Editing a nanobody against a staphylococcal YueH-like protein

The starting design is a 120-residue nanobody that sits against a helix and a neighbouring strand of a YueH-like family protein from Staphylococcus. Every structure and binding effect described here is computed rather than measured.

Target sequence: MIVKQLIIHHETVNVYLYKNKEKNHLLIAIPDVFWSFEISLATHINKINDELMMQLFTFNNEQDASTIASKLTGWIADNLKGDL

Starting design: QLQLVESGGGLVQPGGSLRLSCAASGFTFIILADAWVRQPHGKGLEYIATIQWESGNKYYSDSVKGRFTISRDNAKNTLYLQMNSLKPEDTAMYYCARLYKENGINSAYKGQGTQVTVSS

Structure prediction before any mutation:
């Protein structure tokens, strides 16, 4: 399990990234904003980014949603995809 | 059996108004939010407006804020986008999207779209 930090709505929040190796699923949780996201890691990284953007847009403006999606996607690519 | 059907697009002059509708059917999942996205010809998707299912909170892109209004009529299972003060750069295919959970997994469904053209 990986813990990162983001700023959302001017507050520093913890971001929890979990890989379920048996299911090959990613779970992302940001408890301070009551948000979670689960997707198969077999999904191509560009589609994961697009899905994250759509889900984050529900409570962020477009620029913030894009920035957060890009950071999450980068952490997924660096730590959780491929032979992670 | 999931369906999102957009309507209300058309040709309109700059400064004009249109109201888009999106009729939803077949969703038996936990619904998280409904959204409008657009795609200008030859360009990528642009996210414009979202309404959260439980709270009713609305979020807008900077490009449409103050001009567009998202709303939902639960009795008709219909999502709306009121577009005012239209500009040529608003010309695009407009899609509605529904964000939901299926077996714990976040998913989105996008309709087939309705064309909006803003031109003199």
């Amino acid at each position: 399990m990986i813990v990162k930090q983001l700023i959302i709505h001017h507050e520093t929040v913890n971001v929890y990234l979990y890989k379920n190796k048996e299911k090959n699923h990613l779970l992302i949780a940001i408890p301070d904003v009551f948000w979670s996201f689960e997707i198969s890691l077999a999904t191509h990284i560009n589609k994961i980014n697009d899905e994250l953007m759509m889900q984050l847009f529900t409570f962020n403006n477009e620029q913030d949603a894009s920035t957060i999606a890009s950071k999450l996607t980068g952490w997924i690519a660096d730590n959780l995809k491929g032979d992670l | 059996q999931l369906q999102l059907v957009e309507s209300g697009g058309g040709l309109v002059q700059p400064g004009g108004s249109l109201r888009l509708s999106c009729a939803a059917s077949g969703f038996t999942f936990i619904i998280l939010a409904d959204a409008w996205v657009r795609q200008p010809h030859g360009k990528g998707l642009e996210y414009i407006a979202t309404i959260q299912w439980e709270s009713g909170n609305k979020y807008y892109s900077d490009s449409v804020k103050g001009r567009f209004t998202i709303s939902r009529d639960n009795a008709k299972n219909t999502l709306y986008l009121q577009m005012n003060s239209l500009k040529p750069e608003d010309t695009a295919m407009y899609y509605c999207a529904r964000l939901y959970k299926e077996n714990g997994i976040n998913s989105a469904y996008k309709g087939q779209g309705t064309q909006v053209t803003v031109s003199s």

Numbering is sequential along each chain, not by an antibody scheme, and residues belong to the binder unless labelled as the target's. Tyr47, Thr50 and Leu99 cover the helix around target Met54, Phe57 and Thr58, and Tyr59 reaches the loop beyond. Ile105 and Asn106, in the third complementarity-determining loop (CDR3), meet the strand around target Glu38. This design is the first incumbent, the best so far, on which edits are made and against which they are judged.

Round 1 makes Gln52Ser+Leu99Val+Ala108Asn, and the predicted binding outlook is strongly negative. In the incumbent, Gln52 hydrogen-bonds to the backbone of target Thr58, while Leu99 and Ala108 rest against target Met54. The variant has no reliable placement. Shorter or more polar side chains may loosen this cover, but the three effects cannot be separated.

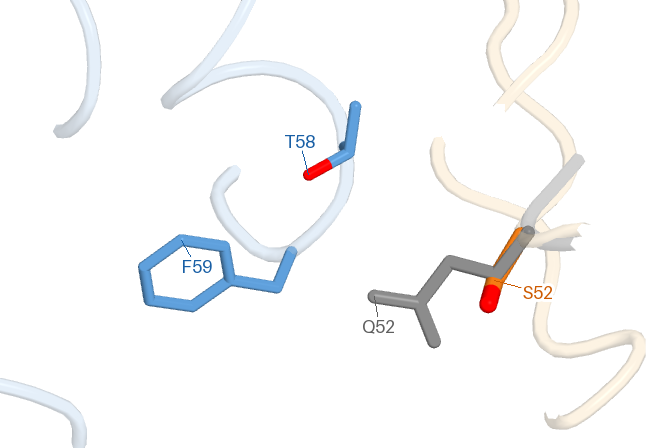
Gln52Ser overlaid on the earlier pose near target Thr58 and Phe59, with the old side chain gray, the new orange and the target's residues blue. Dashes in these pictures mark polar contacts in a single prediction; the discussion ignores those that don't recur across predictions.

Round 2 tests Tyr59Leu+Ile105Arg, which should come out behind the incumbent. Tyr59 lies across target Thr58, Phe59 and Asn60, and Ile105 against target His25 and Glu38. No dependable complex emerges, perhaps because an aromatic face is lost or because a compact hydrophobe becomes long and charged.

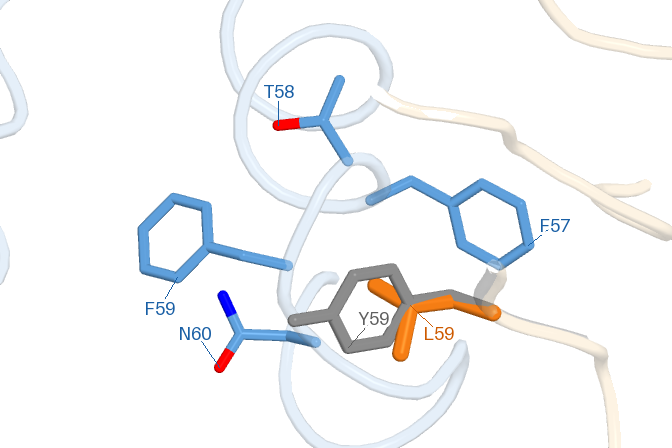
Tyr59Leu overlaid on the earlier pose near target Thr58, Phe59 and Asn60.

In round 3, incorporating Thr50Tyr is predicted to reduce affinity sharply. Thr50, just before CDR2, fits against target Phe57 and Thr58. The variant's position is uncertain, suggesting that this spot has too little room for a ring.

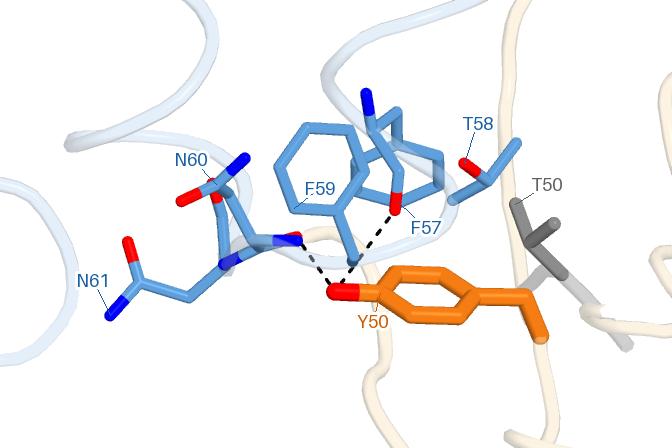
Thr50Tyr beside target Phe57 and Thr58.

In round 4, Gly104Tyr+Ile105Arg+Ser107Gly appears to impair modelled binding. Gly104 and Ser107 only graze the target, while Ile105 leans on its strand; the new contacts cannot be assigned. Arginine could in principle pair with target Glu38, but no net benefit shows in this combination.

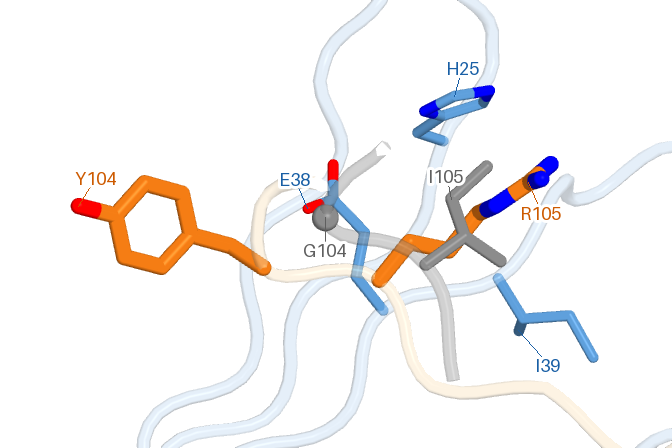
Ile105Arg and Gly104Tyr near target His25, Glu38 and Ile39.

Round 5 makes Gln52Asn+Ala108His, and there is reason to expect stronger binding. Ala108 bonds to target Glu51 through its backbone, whereas His108 offers a side-chain hydrogen bond and still covers target Met54. The shorter Asn52 loses the bond to target Thr58. Histidine is thus a plausible source of the gain, though it is not isolated. Both edits enter the incumbent.

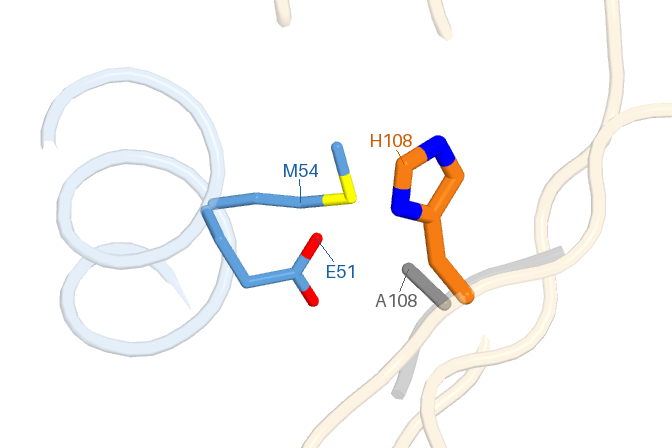
Ala108His beside target Glu51 and Met54.

Once His108Tyr is considered in round 6, binding is expected to stay about level. Tyrosine lies against target Glu51 and Met54 without histidine's hydrogen bond. New bonds elsewhere, from Tyr47 to target Asp50 and from Asp62 to target Glu62, may compensate, although the latter brings like charges together. His108 stays.

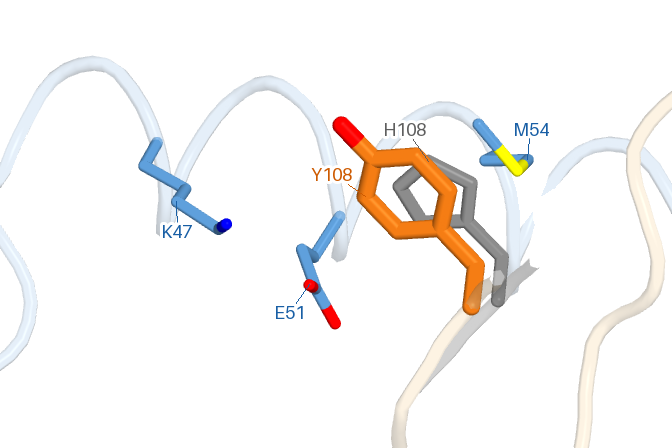
His108Tyr near target Lys47, Glu51 and Met54.

Round 7 makes Ile105His+Asn106Tyr, and the computed outlook is much poorer. Asn106 ordinarily pairs backbone to backbone with target Glu38, while its side chain bonds to that backbone and to target Gln55, tying strand to helix. The variant sits differently: Tyr106 bonds to target Asn49 and Asp50, and His105 has no lasting partner. These contacts seem a poor substitute for the strand pairing.

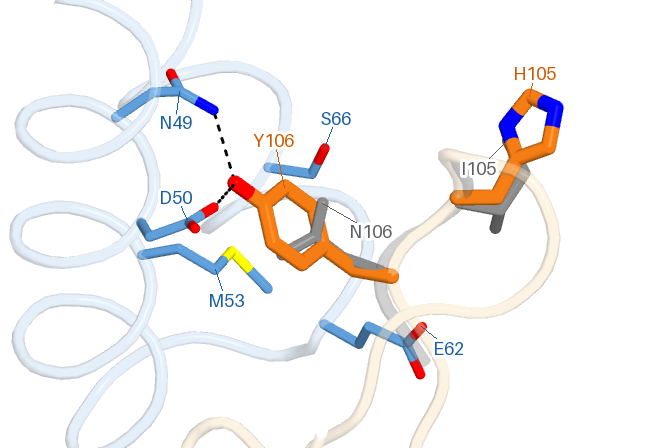
Asn106Tyr and Ile105His near target Asn49, Asp50 and Met53, with the old binder overlaid on the new pose.

Round 8 tests Asn106His alone, which should finish far behind the incumbent. No trustworthy placement is found. Histidine can form hydrogen bonds, but its ring probably cannot reproduce the small amide's fit between target Glu38 and Gln55.

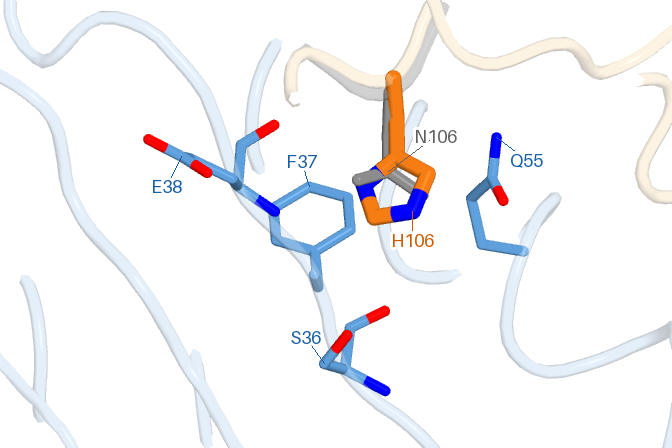
Asn106His overlaid on the earlier pose near target Phe37, Glu38 and Gln55.

In round 9, incorporating Tyr59His+Ile105Arg is predicted to lower affinity greatly. A smaller, more polar ring replaces the one on target Phe59, and a charge replaces the hydrocarbon on target His25, Glu38 and Ile39. The complex is unresolved. Every variant carrying Arg105 has lost ground, though always alongside other edits.

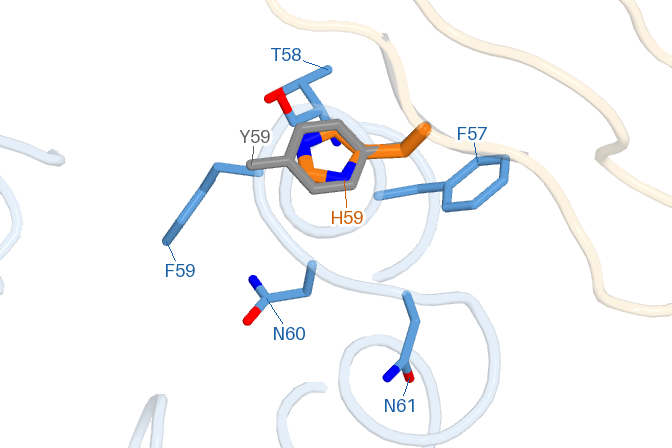
Tyr59His overlaid on the earlier pose near target Thr58, Phe59 and Asn60.

In round 10, Ser107Phe appears to damage modelled binding severely. Ser107 only brushes target Glu51 and Gln55, yet the variant finds no settled position. Light contact need not mean spare room, and a phenyl ring may crowd the helix or displace Asn106.

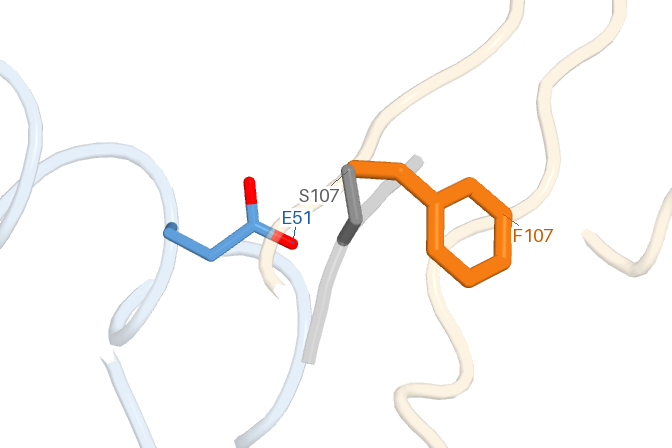
Ser107Phe overlaid on the earlier pose near target Glu51.

Round 11 makes Phe29Gly, which is expected to strengthen binding. Neither residue at this CDR1 position touches the target steadily, so direct contacts do not explain the result. Elsewhere, Asn52 gains a bond to the backbone of target Thr58, and the Asp62 backbone bonds to target Glu62 despite their like charges. The loops may have resettled slightly. Gly29 is carried forward.

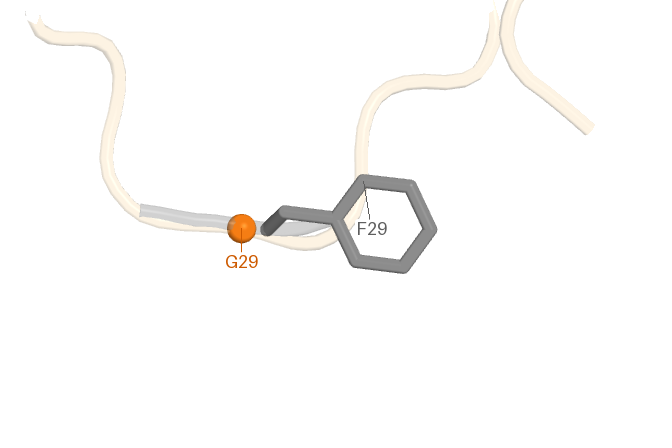
Phe29Gly, with no target residue close enough to draw.

Once Thr50Ile+Gly104Tyr is considered in round 12, binding is expected to fall steeply. Thr50 now hydrogen-bonds to the backbone of target Phe57, which isoleucine's side chain cannot do, and tyrosine may restrict the turn beside target Glu38. Either change could explain why the variant cannot be placed reliably.

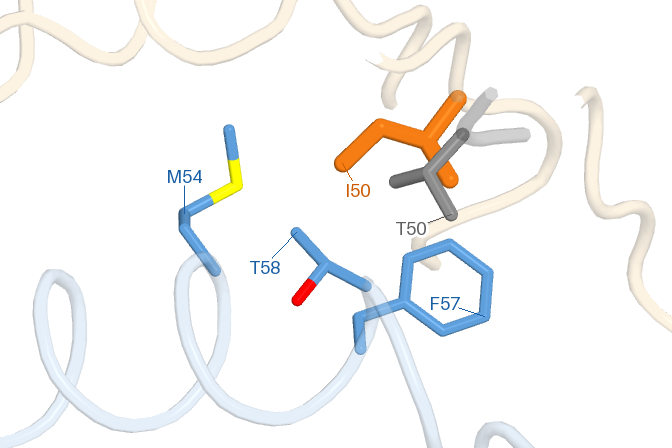
Thr50Ile near target Met54, Phe57 and Thr58.

Round 13 makes Asn106Ser+Ser107Ile, and the predicted outlook is strongly negative. Serine is probably too short to bridge target Glu38 and Gln55, while branched isoleucine may disturb the backbone bond that Ser107 now makes to target Gln55. No clear arrangement emerges to distinguish these explanations.

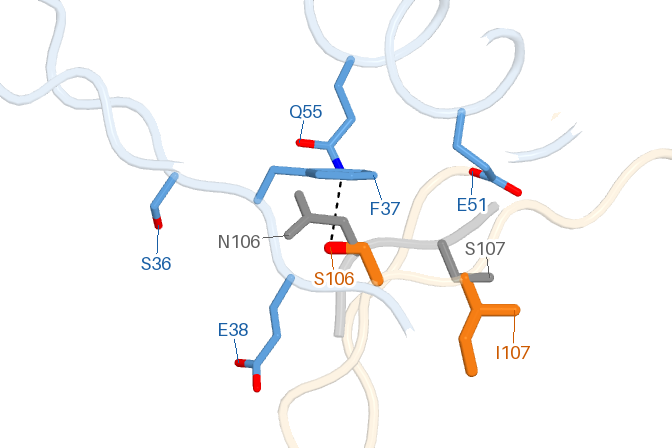
Asn106Ser and Ser107Ile near target Glu38, Glu51 and Gln55.

Round 14 tests His108Tyr again, and it should come out far behind the incumbent. The edit removes the histidine bonded to target Glu51, and this time no credible complex forms. Only Phe29Gly separates this background from that of round 6, so tolerance of an edit may depend on distant residues. The contacts do not show why.

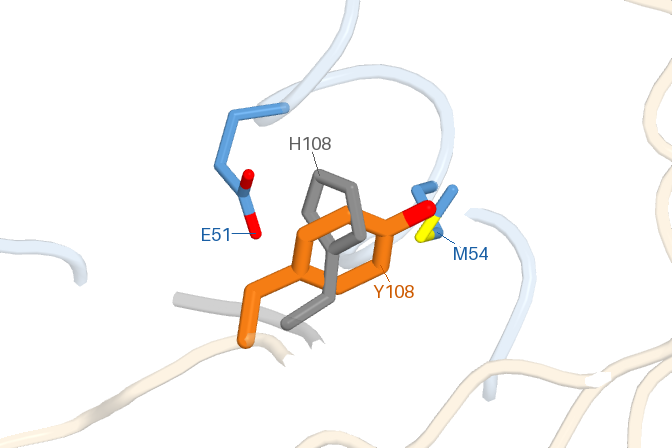
His108Tyr overlaid on the earlier pose near target Glu51 and Met54.

Round 15 incorporates Ser55Gly, and there is reason to expect much lower affinity. This CDR2 position has no steady target partner before or after. However, the bonds from Asn52 to target Thr58 and from Asp62 to target Glu62 disappear, while His108 gains a backbone bond to target Glu51. Glycine may loosen the loop that positions Asn52.

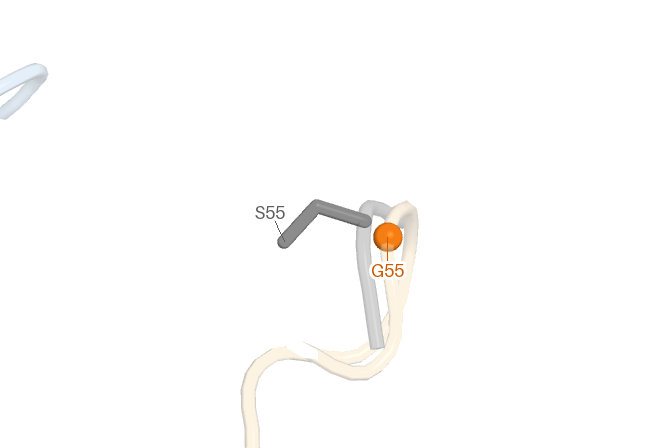
Ser55Gly, with the old binder overlaid on the new pose and no target residue close enough to draw.

In round 16, His108Asp appears to impair computed binding greatly. His108 bonds to target Glu51 and covers target Met54, whereas the variant has no convincing placement. Aspartate would probably repel the glutamate and offer the methionine little surface.

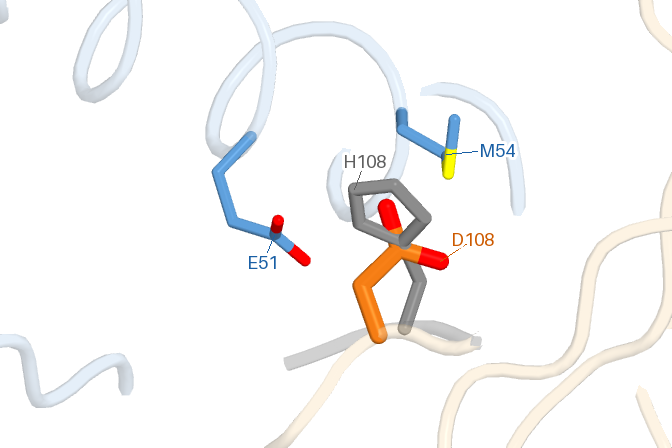
His108Asp overlaid on the earlier pose near target Glu51 and Met54.

In round 17, Leu32Ile+Ala33Gly+Tyr100Phe is predicted to make binding stronger. In CDR1, Ile32 skims target Thr58 as well as target Gln55, while Gly33 gives up alanine's contact with target Thr58. In CDR3, Phe100 now just reaches target Gln55. Glu46 also no longer lies near target Glu62, which may ease repulsion. No single edit can be credited, and all three are kept.

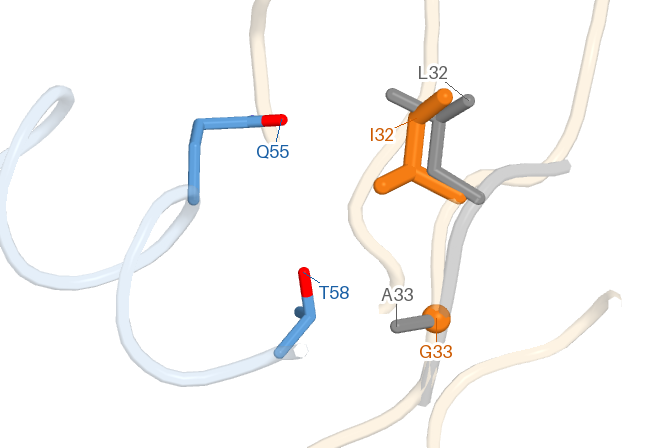
Leu32Ile and Ala33Gly near target Gln55 and Thr58.

The best design overall therefore carries Phe29Gly+Leu32Ile+Ala33Gly+Gln52Asn+Tyr100Phe+Ala108His. Its predicted binding is far better than that of the start, and its interface is modelled with confidence.

Final design: QLQLVESGGGLVQPGGSLRLSCAASGFTGIIIGDAWVRQPHGKGLEYIATINWESGNKYYSDSVKGRFTISRDNAKNTLYLQMNSLKPEDTAMYYCARLFKENGINSHYKGQGTQVTVSS

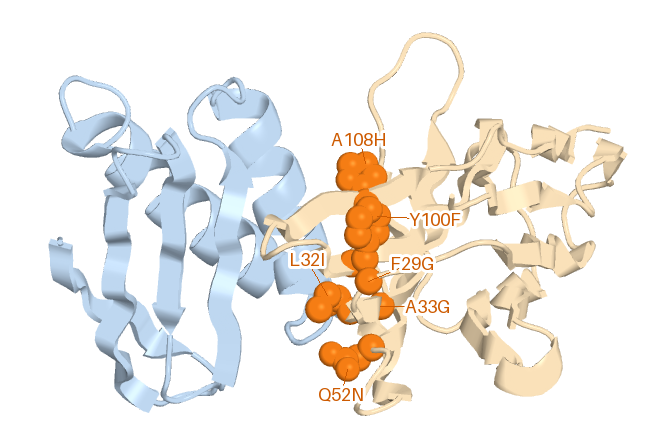
The final complex, with the target pale blue, the binder pale orange and side chains that differ from the start as orange spheres.

The predictions favor a binder that holds the target's helix and strand together. On the strand side, they favor a small amide at 106 to bridge target Glu38 and Gln55, flanked by hydrophobic Ile105 and small Ser107, with Lys101 bonding to target Ser36. Along the helix and following loop, Tyr47, Tyr59 and Leu99 supply aromatic and aliphatic cover, while compact, polar Thr50 and Asn52 bond to the target backbone. At 108 they favor histidine, which both bonds to target Glu51 and covers target Met54.

They disfavor large rings at 50 and 107, replacement of Asn106, an acid at 108 and, less certainly, arginine at 105 or smaller residues at 59. Away from the interface, glycine is favored at 29 but disfavored at 55, so added flexibility has to be judged one position at a time.